Designing a minibinder against an SCP2 domain protein

The binder covers a largely hydrophobic surface on the SCP2 domain-containing protein of Hortaea werneckii, where target helices present methionines and a phenylalanine beside a short loop, with a glutamine and a lysine nearby. All structures and binding effects described here are computed; none comes from a measurement.

Target sequence: MSLKEDAWPSSAGFDLIADALKDDAQKQDAIKKGGNIFAFTLKNDQGKEESWHIDLKETGTVGKGLAPQGKKPGVTLVLSDVEFAKLISGKANAQNMFMQGKLKIKGNMMAATKLGPILEKAQSKAKL

Starting binder, 89 residues: PSREEIREDLREKQKEFEDALIENTYSEIKKILDASGDEELKRRLMRRFKRIVAMFNAGELSLEETVREFEDILAEMERELGDVERYLQ

Predicted complex (target, then binder):
Amino acid sequence: MSLKEDAWPSSAGFDLIADALKDDAQKQDAIKKGGNIFAFTLKNDQGKEESWHIDLKETGTVGKGLAPQGKKPGVTLVLSDVEFAKLISGKANAQNMFMQGKLKIKGNMMAATKLGPILEKAQSKAKL
Amino acid sequence: PSREEIREDLREKQKEFEDALIENTYSEIKKILDASGDEELKRRLMRRFKRIVAMFNAGELSLEETVREFEDILAEMERELGDVERYLQ
Repeated sequence: MSLKEDAWPSSAGFDLIADALKDDAQKQDAIKKGGNIFAFTLKNDQGKEESWHIDLKETGTVGKGLAPQGKKPGVTLVLSDVEFAKLISGKANAQNMFMQGKLKIKGNMMAATKLGPILEKAQSKAKL
Repeated sequence: PSREEIREDLREKQKEFEDALIENTYSEIKKILDASGDEELKRRLMRRFKRIVAMFNAGELSLEETVREFEDILAEMERELGDVERYLQ
């Protein structure tokens, strides 16, 4: 089932990350390096919000919502759909986006600083 | 903007990030320790946290070293309290 939602064009990136994590070696490496459940709450151009997660603490899976069933995210990144596209394509990083007021971080801010390298590695399979 | 203005702006942005990271980490640790009810652990780890921040501000620790020290505090909280997520809302 696709994770993409048309009203959030950058959400296609979640499908590509999920595909990259089908490789067990990449999945285990991402879990080791991430060590957390990362939630992303994206605001689209109509002001509506929707959430996806990447579980790099245990399952190495990507899904809708803040976390897998019965779990809670360790860190939630709140940003616009357009800014998320820049983040996953490597055109911006979480630290700079935070400093520019384009990203709000809830929870473990230290974990959020580790996202760039993880996403860049997955981006060899992602198309954004 | 001049080269000097660019350098000054970057320094200010880096300082803002460092301050935000320290404040965020303080808030997370305090929330867990407050919810735990373990006043002795809270006193010990909050004192350690403040010492780490003082060392960073004095230039004795790099940001990377400071983050590692904070991660050590979080690891100790996990050992002492178990799954700390149960204390977060």

On binder helix 1, F17, A20, L21 and T25 together cover target F98, M99, M109 and M110, while Q14 and N24 add hydrogen bonds. On helix 3, V67, F70 and E71 gather around target M110, and E71 also pairs with target K114.

Each variant makes one or more swaps in the parent sequence, meaning the best binder so far. Swaps carry forward only when the variant improves on that parent.

Variant 1. V67L lengthens a helix 3 valine that rests against target M110. The complex is predicted to hold together less tightly than with the parent sequence. The variant has no reliable placement on the target, so its contacts cannot explain the loss. Leucine may fit awkwardly in these particular surroundings.

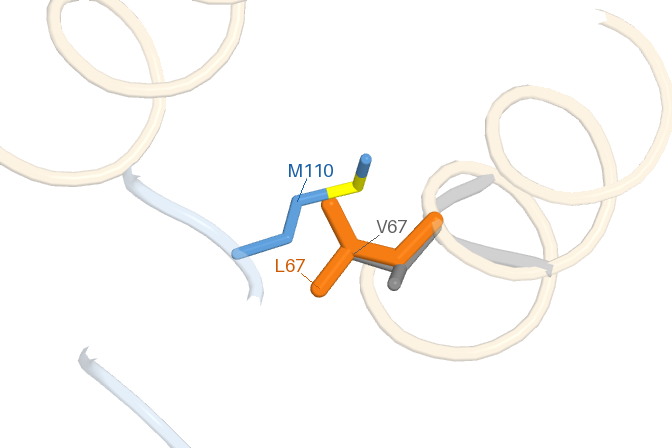
V67L is overlaid on the parent's pose beside target M110, with the old side chain gray, the new one orange and the target's residues blue. Dashes in these pictures mark polar contacts in a single prediction; the text counts only contacts that most of the models share.

Variant 2. E28Y/R86E replaces a helix 1 glutamate lying against target G107 and a loop arginine with no lasting target contact. Built from the parent sequence, this variant is the stronger predicted binder, and both swaps carry forward. Y28 lies against target N108, while E86 finds no steady partner. A broad ring covering the target loop plausibly helps, although the charge reversal may also contribute.

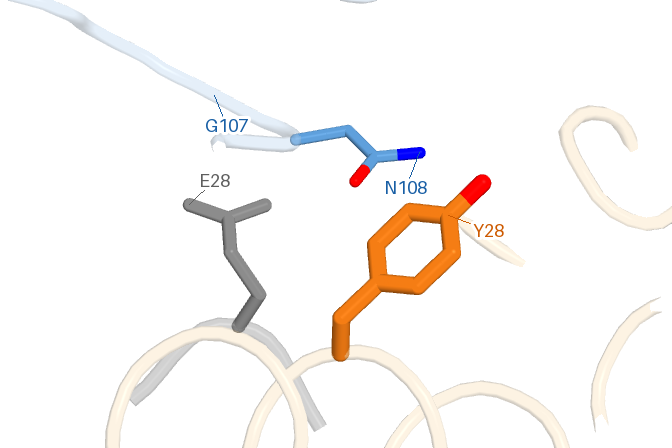
E28Y is shown with target G107 and N108.

Variant 3. L21V/Q89E changes a helix 1 leucine touching target M109 and M110, and the terminal glutamine, which grazes target K72. Compared with the parent sequence, the prediction is worse. V21 keeps target M109 but loses M110, while E89 still only grazes target K72. Valine is probably too short to span both methionines.

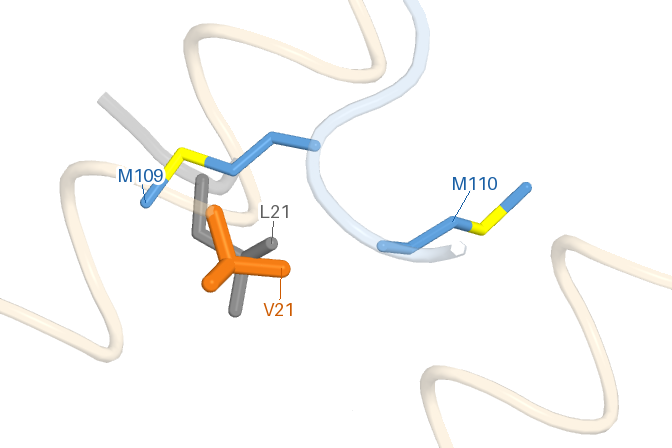
L21V is shown with target M109 and M110.

Variant 4. K13R/Q14M/N24S alters helix 1, where K13 brushes target M99 and Q14 brushes target Q95 and M99. Binder N24 hydrogen-bonds to the backbone of target G107 and M109 and also leans on that methionine. The combination is a large predicted loss for binding, and no dependable bound arrangement emerges. Serine may be too small to replace either asparagine's bonds or its packing, but the other swaps could share the blame.

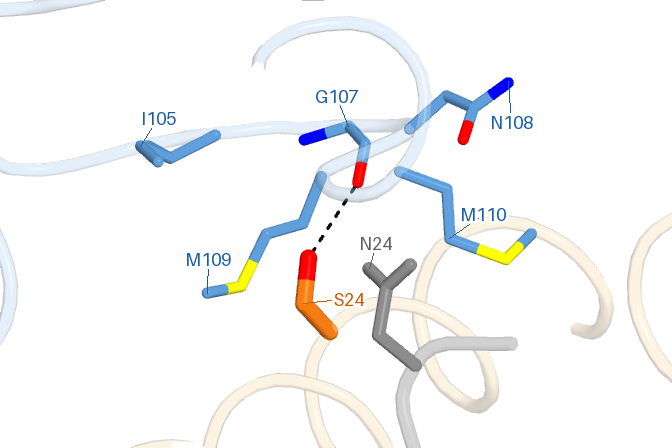
N24S is shown with target I105, G107, N108, M109 and M110.

Variant 5. D83G removes a loop aspartate that forms a salt bridge with target K57. My reading of the prediction is a probable loss in affinity. G83 makes no lasting target contact. The missing charge pair is the simplest explanation, though glycine could also loosen the loop by allowing more backbone conformations.

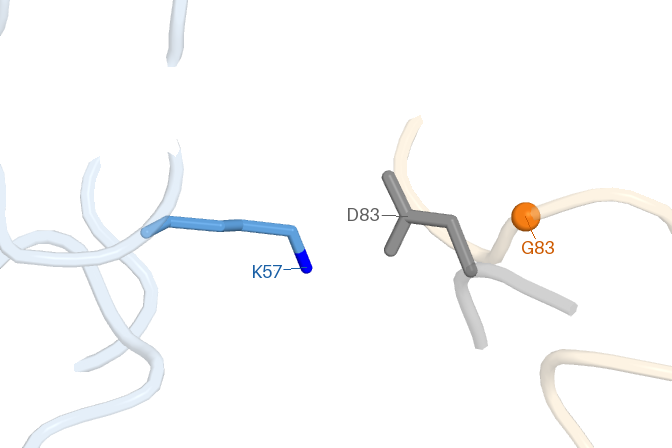
D83G is shown with target K57.

Variant 6. F17M/A20L/L21V reshapes the hydrophobic face of helix 1. F17 touches target Q95, F98, M99 and M109; A20 touches target F98 and M109; and L21 touches target M109 and M110. The modelled complex binds far less tightly than with the parent sequence, and its geometry is uncertain. All three replacements are hydrophobic, which suggests that shape matters too: a flat ring disappears, a small residue grows and its neighbor shrinks.

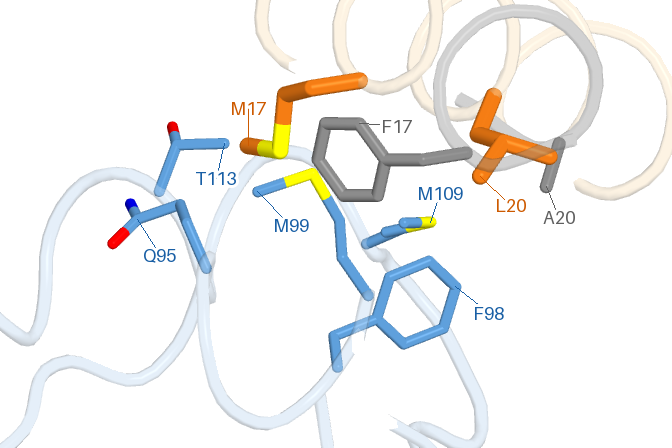
F17M/A20L is shown with target Q95, F98, M99, M109 and T113.

Variant 7. E64K reverses the charge of a helix 3 residue with no steady target contact. The variant is predicted to be a stronger binder than the parent sequence, which it replaces. K64 has no steady partner either, so direct contacts do not explain the gain. Longer-range electrostatics or an effect within the binder is possible.

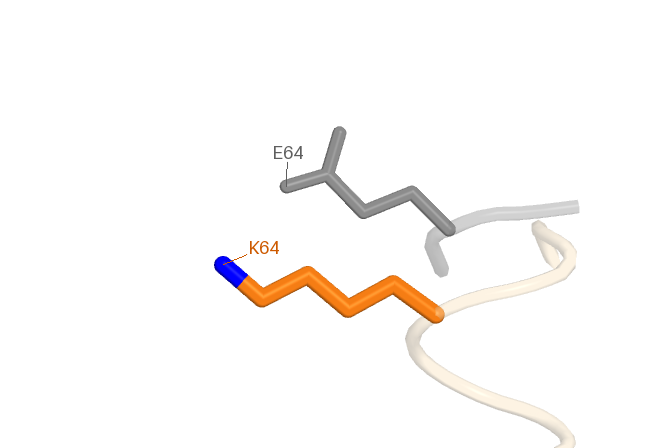
E64K is shown with no target residue near enough to draw.

Variant 8. V67I/E78F/D83G changes the valine against target M110, a helix 3 glutamate that grazes target K57, and the loop aspartate paired with that lysine. Against the parent sequence, computed binding is worse. I67 only brushes target M110, F78 and G83 make no lasting contacts, and binder E85 loses its contact with target G74. Since D83G is unfavorable alone, it may account for much of this result.

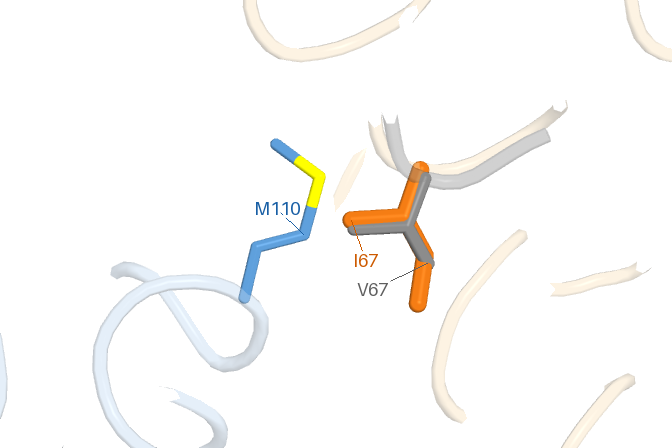
V67I is shown with target M110.

Variant 9. T25S/Y28D shrinks two helix 1 residues: T25, against target M110, and Y28, now against target G107 and N108. The pair is a large loss for predicted binding, leaving the binder without a convincing position. Serine lacks threonine's methyl group, and aspartate puts a short, charged side chain in place of a ring, so reduced packing is a reasonable guess.

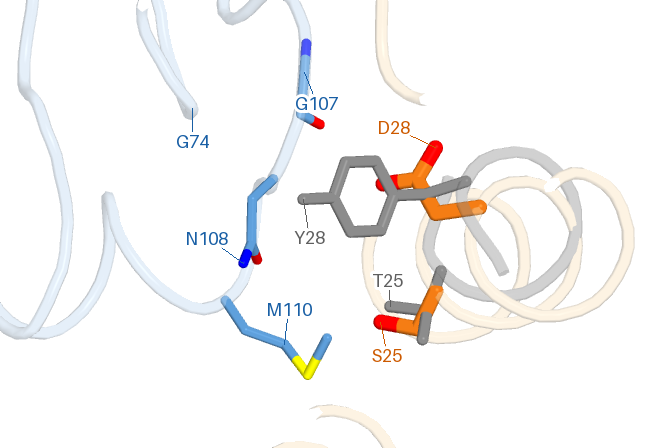
T25S/Y28D is shown with target G74, G107, N108 and M110.

Variant 10. L21I/E78R/E85A changes the leucine spanning target M109 and M110, the glutamate brushing target K57, and a loop glutamate that pairs with target K57 and touches target G74. I read the prediction as a large loss in affinity. The new contacts cannot be assigned reliably. Removing two acids near a target lysine while adding arginine could turn attraction into repulsion, and isoleucine's different branching may disturb packing as well.

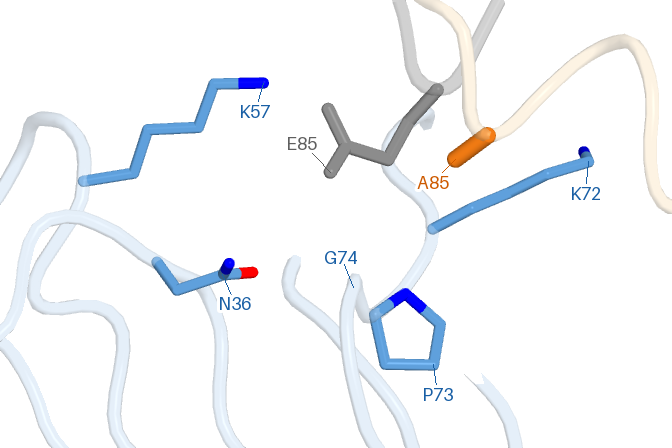
E85A is shown with target N36, K57, K72, P73 and G74.

Variant 11. F70I/E71D/L74R alters helix 3, where F70 and L74 press against target M110 and E71 forms a salt bridge with target K114. The complex is expected to be less tight than with the parent sequence. I70 and D71 both touch target M110, and the salt bridge survives, but R74 merely skims target G35 and N108. Trading leucine's hydrophobic contact for an unpaired charge may be the main cost.

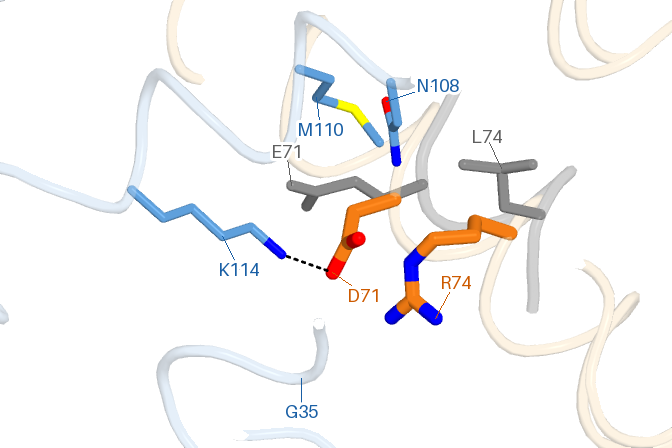
E71D/L74R is shown with target G35, N108, M110 and K114.

Variant 12. E71Q turns the glutamate paired with target K114 into a neutral amide. This variant is a far weaker predicted binder than the parent sequence it comes from, and it settles into no trustworthy placement. Glutamine nearly preserves glutamate's size and shape, so this single swap points to the negative charge as the important feature.

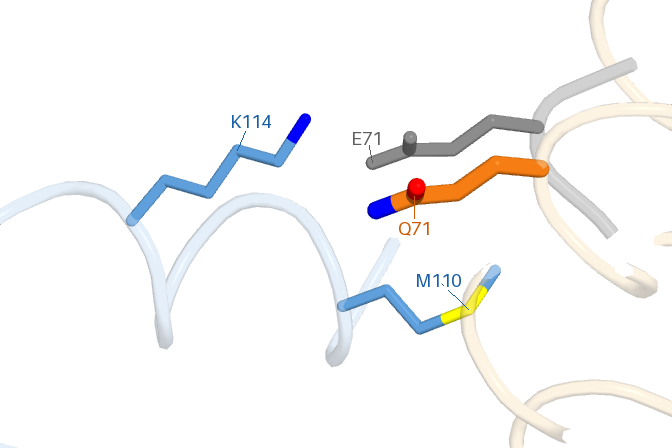
E71Q is shown with target M110 and K114.

Variant 13. K13E/E16D changes two helix 1 residues near target M99: K13 lies against it and E16 grazes it. Set beside the parent sequence, the prediction is much worse, with no well-defined complex. Lysine's long hydrocarbon stem can pack against methionine, so shorter, acidic side chains may offer less nonpolar surface while bringing charge closer to it.

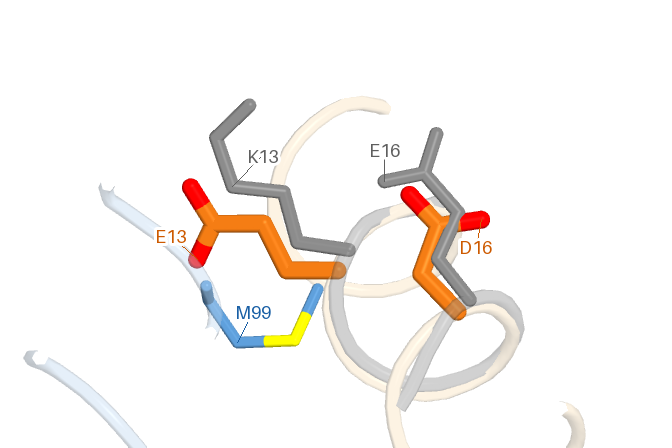
K13E/E16D is overlaid on the parent's pose beside target M99.

Variant 14. E16M/M55R/V67L changes the glutamate grazing target M99, a helix 2 methionine without steady target contact, and the valine against target M110. The set is a predicted gain for binding and carries forward. M16 now nestles against target M99, L67 meets target M110, and R55 has no target partner; binder T25 loses its contact with target M110. Better hydrophobic cover at position 16 is a plausible cause. V67L is unfavorable alone in variant 1, so it may either suit the changed sequence or be outweighed by its companions.

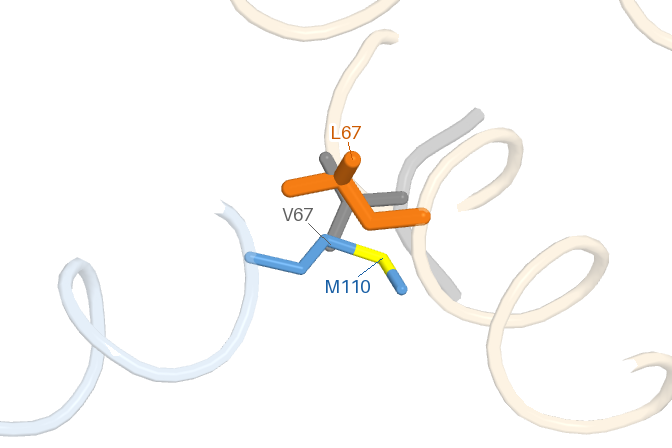
V67L is shown with target M110.

Variant 15. F17S/L74S/E78Y replaces the ring contacting target Q95, F98, M99 and M109, the leucine against target M110, and a glutamate now salt-bridged to target K57. My reading here is a steep fall in predicted affinity. No reliable binding geometry remains. Small, polar serines probably leave the hydrophobic patch poorly covered, and tyrosine cannot supply the lost charge.

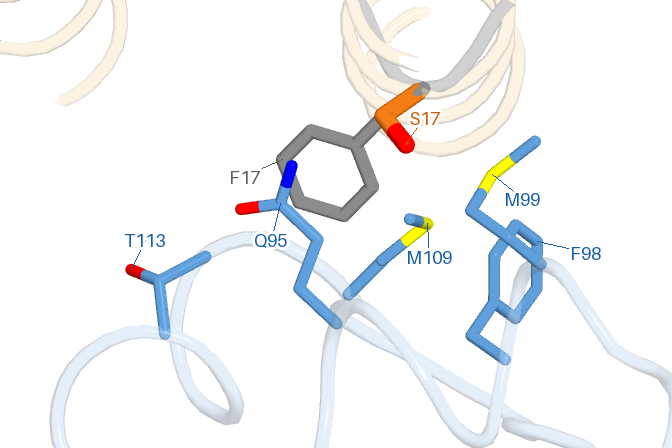
F17S is overlaid on the parent's pose with target Q95, F98, M99, M109 and T113.

Variant 16. N24H/K31E/L88V changes the asparagine bonded to the backbone of target G107 and M109, a helix 1 lysine without lasting target contact, and a loop leucine with a backbone hydrogen bond to target K72. The complex is predicted to be tighter, and this variant becomes the parent sequence. H24 rests against target F98 and M109, while E31 and V88 have no steady partners. Binder T25 regains target M110, and binder E78 loses its salt bridge to target K57. Ring packing may compensate for asparagine's hydrogen bonds, although no variant tests N24H alone.

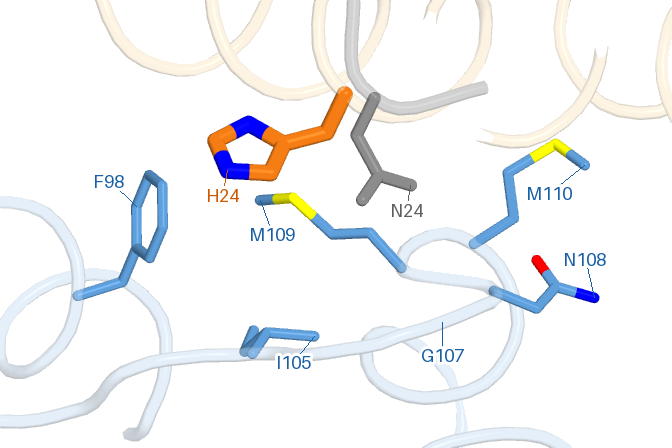
N24H is shown with target F98, I105, G107, N108, M109 and M110.

Variant 17. Y28F/F70W/E71D changes the tyrosine over target G107 and N108, the phenylalanine against target M110, and the glutamate that touches target M110 and pairs with target K114. Relative to the parent sequence, this is a much weaker predicted binder. Both rings keep their partners and the salt bridge persists, but D71 does not reach target M110, and binder L21 loses target T113. These modest changes hardly explain so large a drop; a bulkier ring beside a shorter acid may shift the helices.

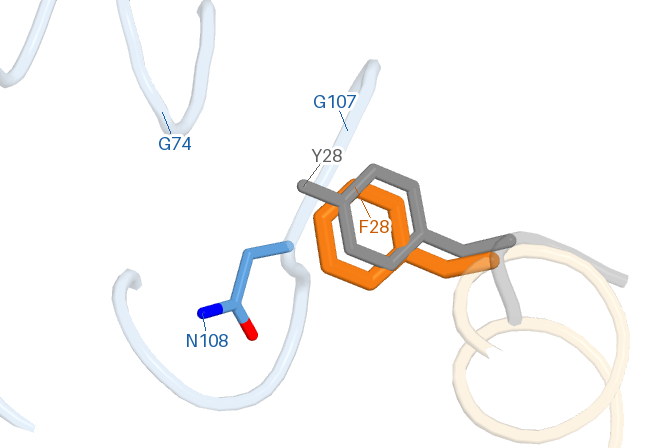
Y28F is shown with target G74, G107 and N108.

Variant 18. Q14L/L74V/E85M replaces a glutamine hydrogen-bonded to target Q95, a leucine now just brushing target N108 and M110, and the loop glutamate against target G74. The computed result is far worse than for the parent sequence. L14 only grazes target Q95, V74 grazes target M110, and M85 spreads across target K72, P73 and G74. The wider loop contact apparently cannot offset the other changes, of which the lost hydrogen bond and lost negative charge are likely suspects.

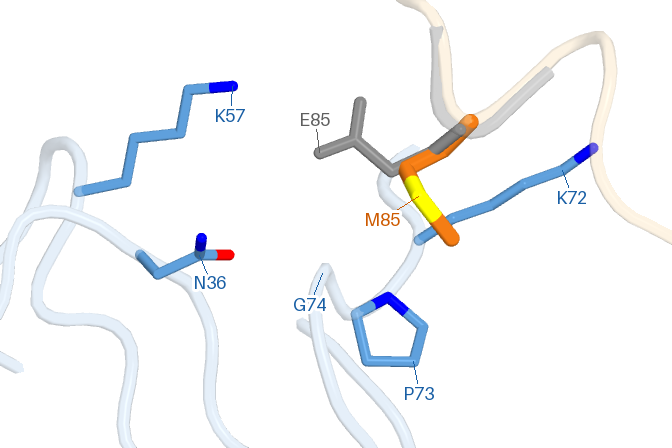
E85M is shown with target N36, K57, K72, P73 and G74.

The best design overall is variant 16, which carries E16M/N24H/E28Y/K31E/M55R/E64K/V67L/R86E/L88V. It is predicted to bind far better than the starting design, and its interface is modelled with confidence.

Final sequence: PSREEIREDLREKQKMFEDALIEHTYSYIKEILDASGDEELKRRLMRRFKRIVARFNAGELSLKETLREFEDILAEMERELGDVEEYVQ

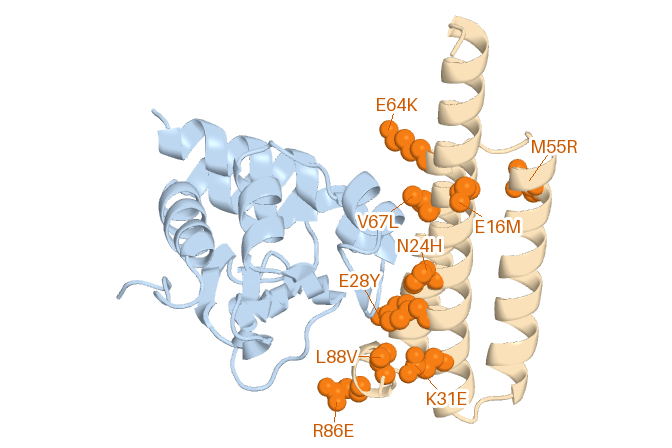
The final complex is shown with the target pale blue, the binder pale orange and the side chains that differ from the start as orange spheres.

The predictions favor a closely fitted, mostly hydrophobic face on binder helix 1 over target F98, M99, M109 and M110. That means an aromatic ring at 17, a small residue at 20, leucine's reach at 21 and threonine at 25. Methionine at 16, histidine at 24 and tyrosine at 28 extend the cover, though each arrives alongside other swaps. On helix 3, binder L67 and F70 supply further nonpolar contact with target M110.

Around this patch, the predictions favor polar partners. The clearest is glutamate at binder position 71, facing target K114. Glutamine at 14 suits target Q95, and an acidic binder loop containing D83, E85 and E86 suits the region around target K57 and K72.

The predictions argue against shrinking the central hydrophobic residues, placing short acids beside target M99, and removing the acids that face target lysines. Even conservative swaps deserve caution, because this surface appears to select for side-chain length and shape as well as chemistry.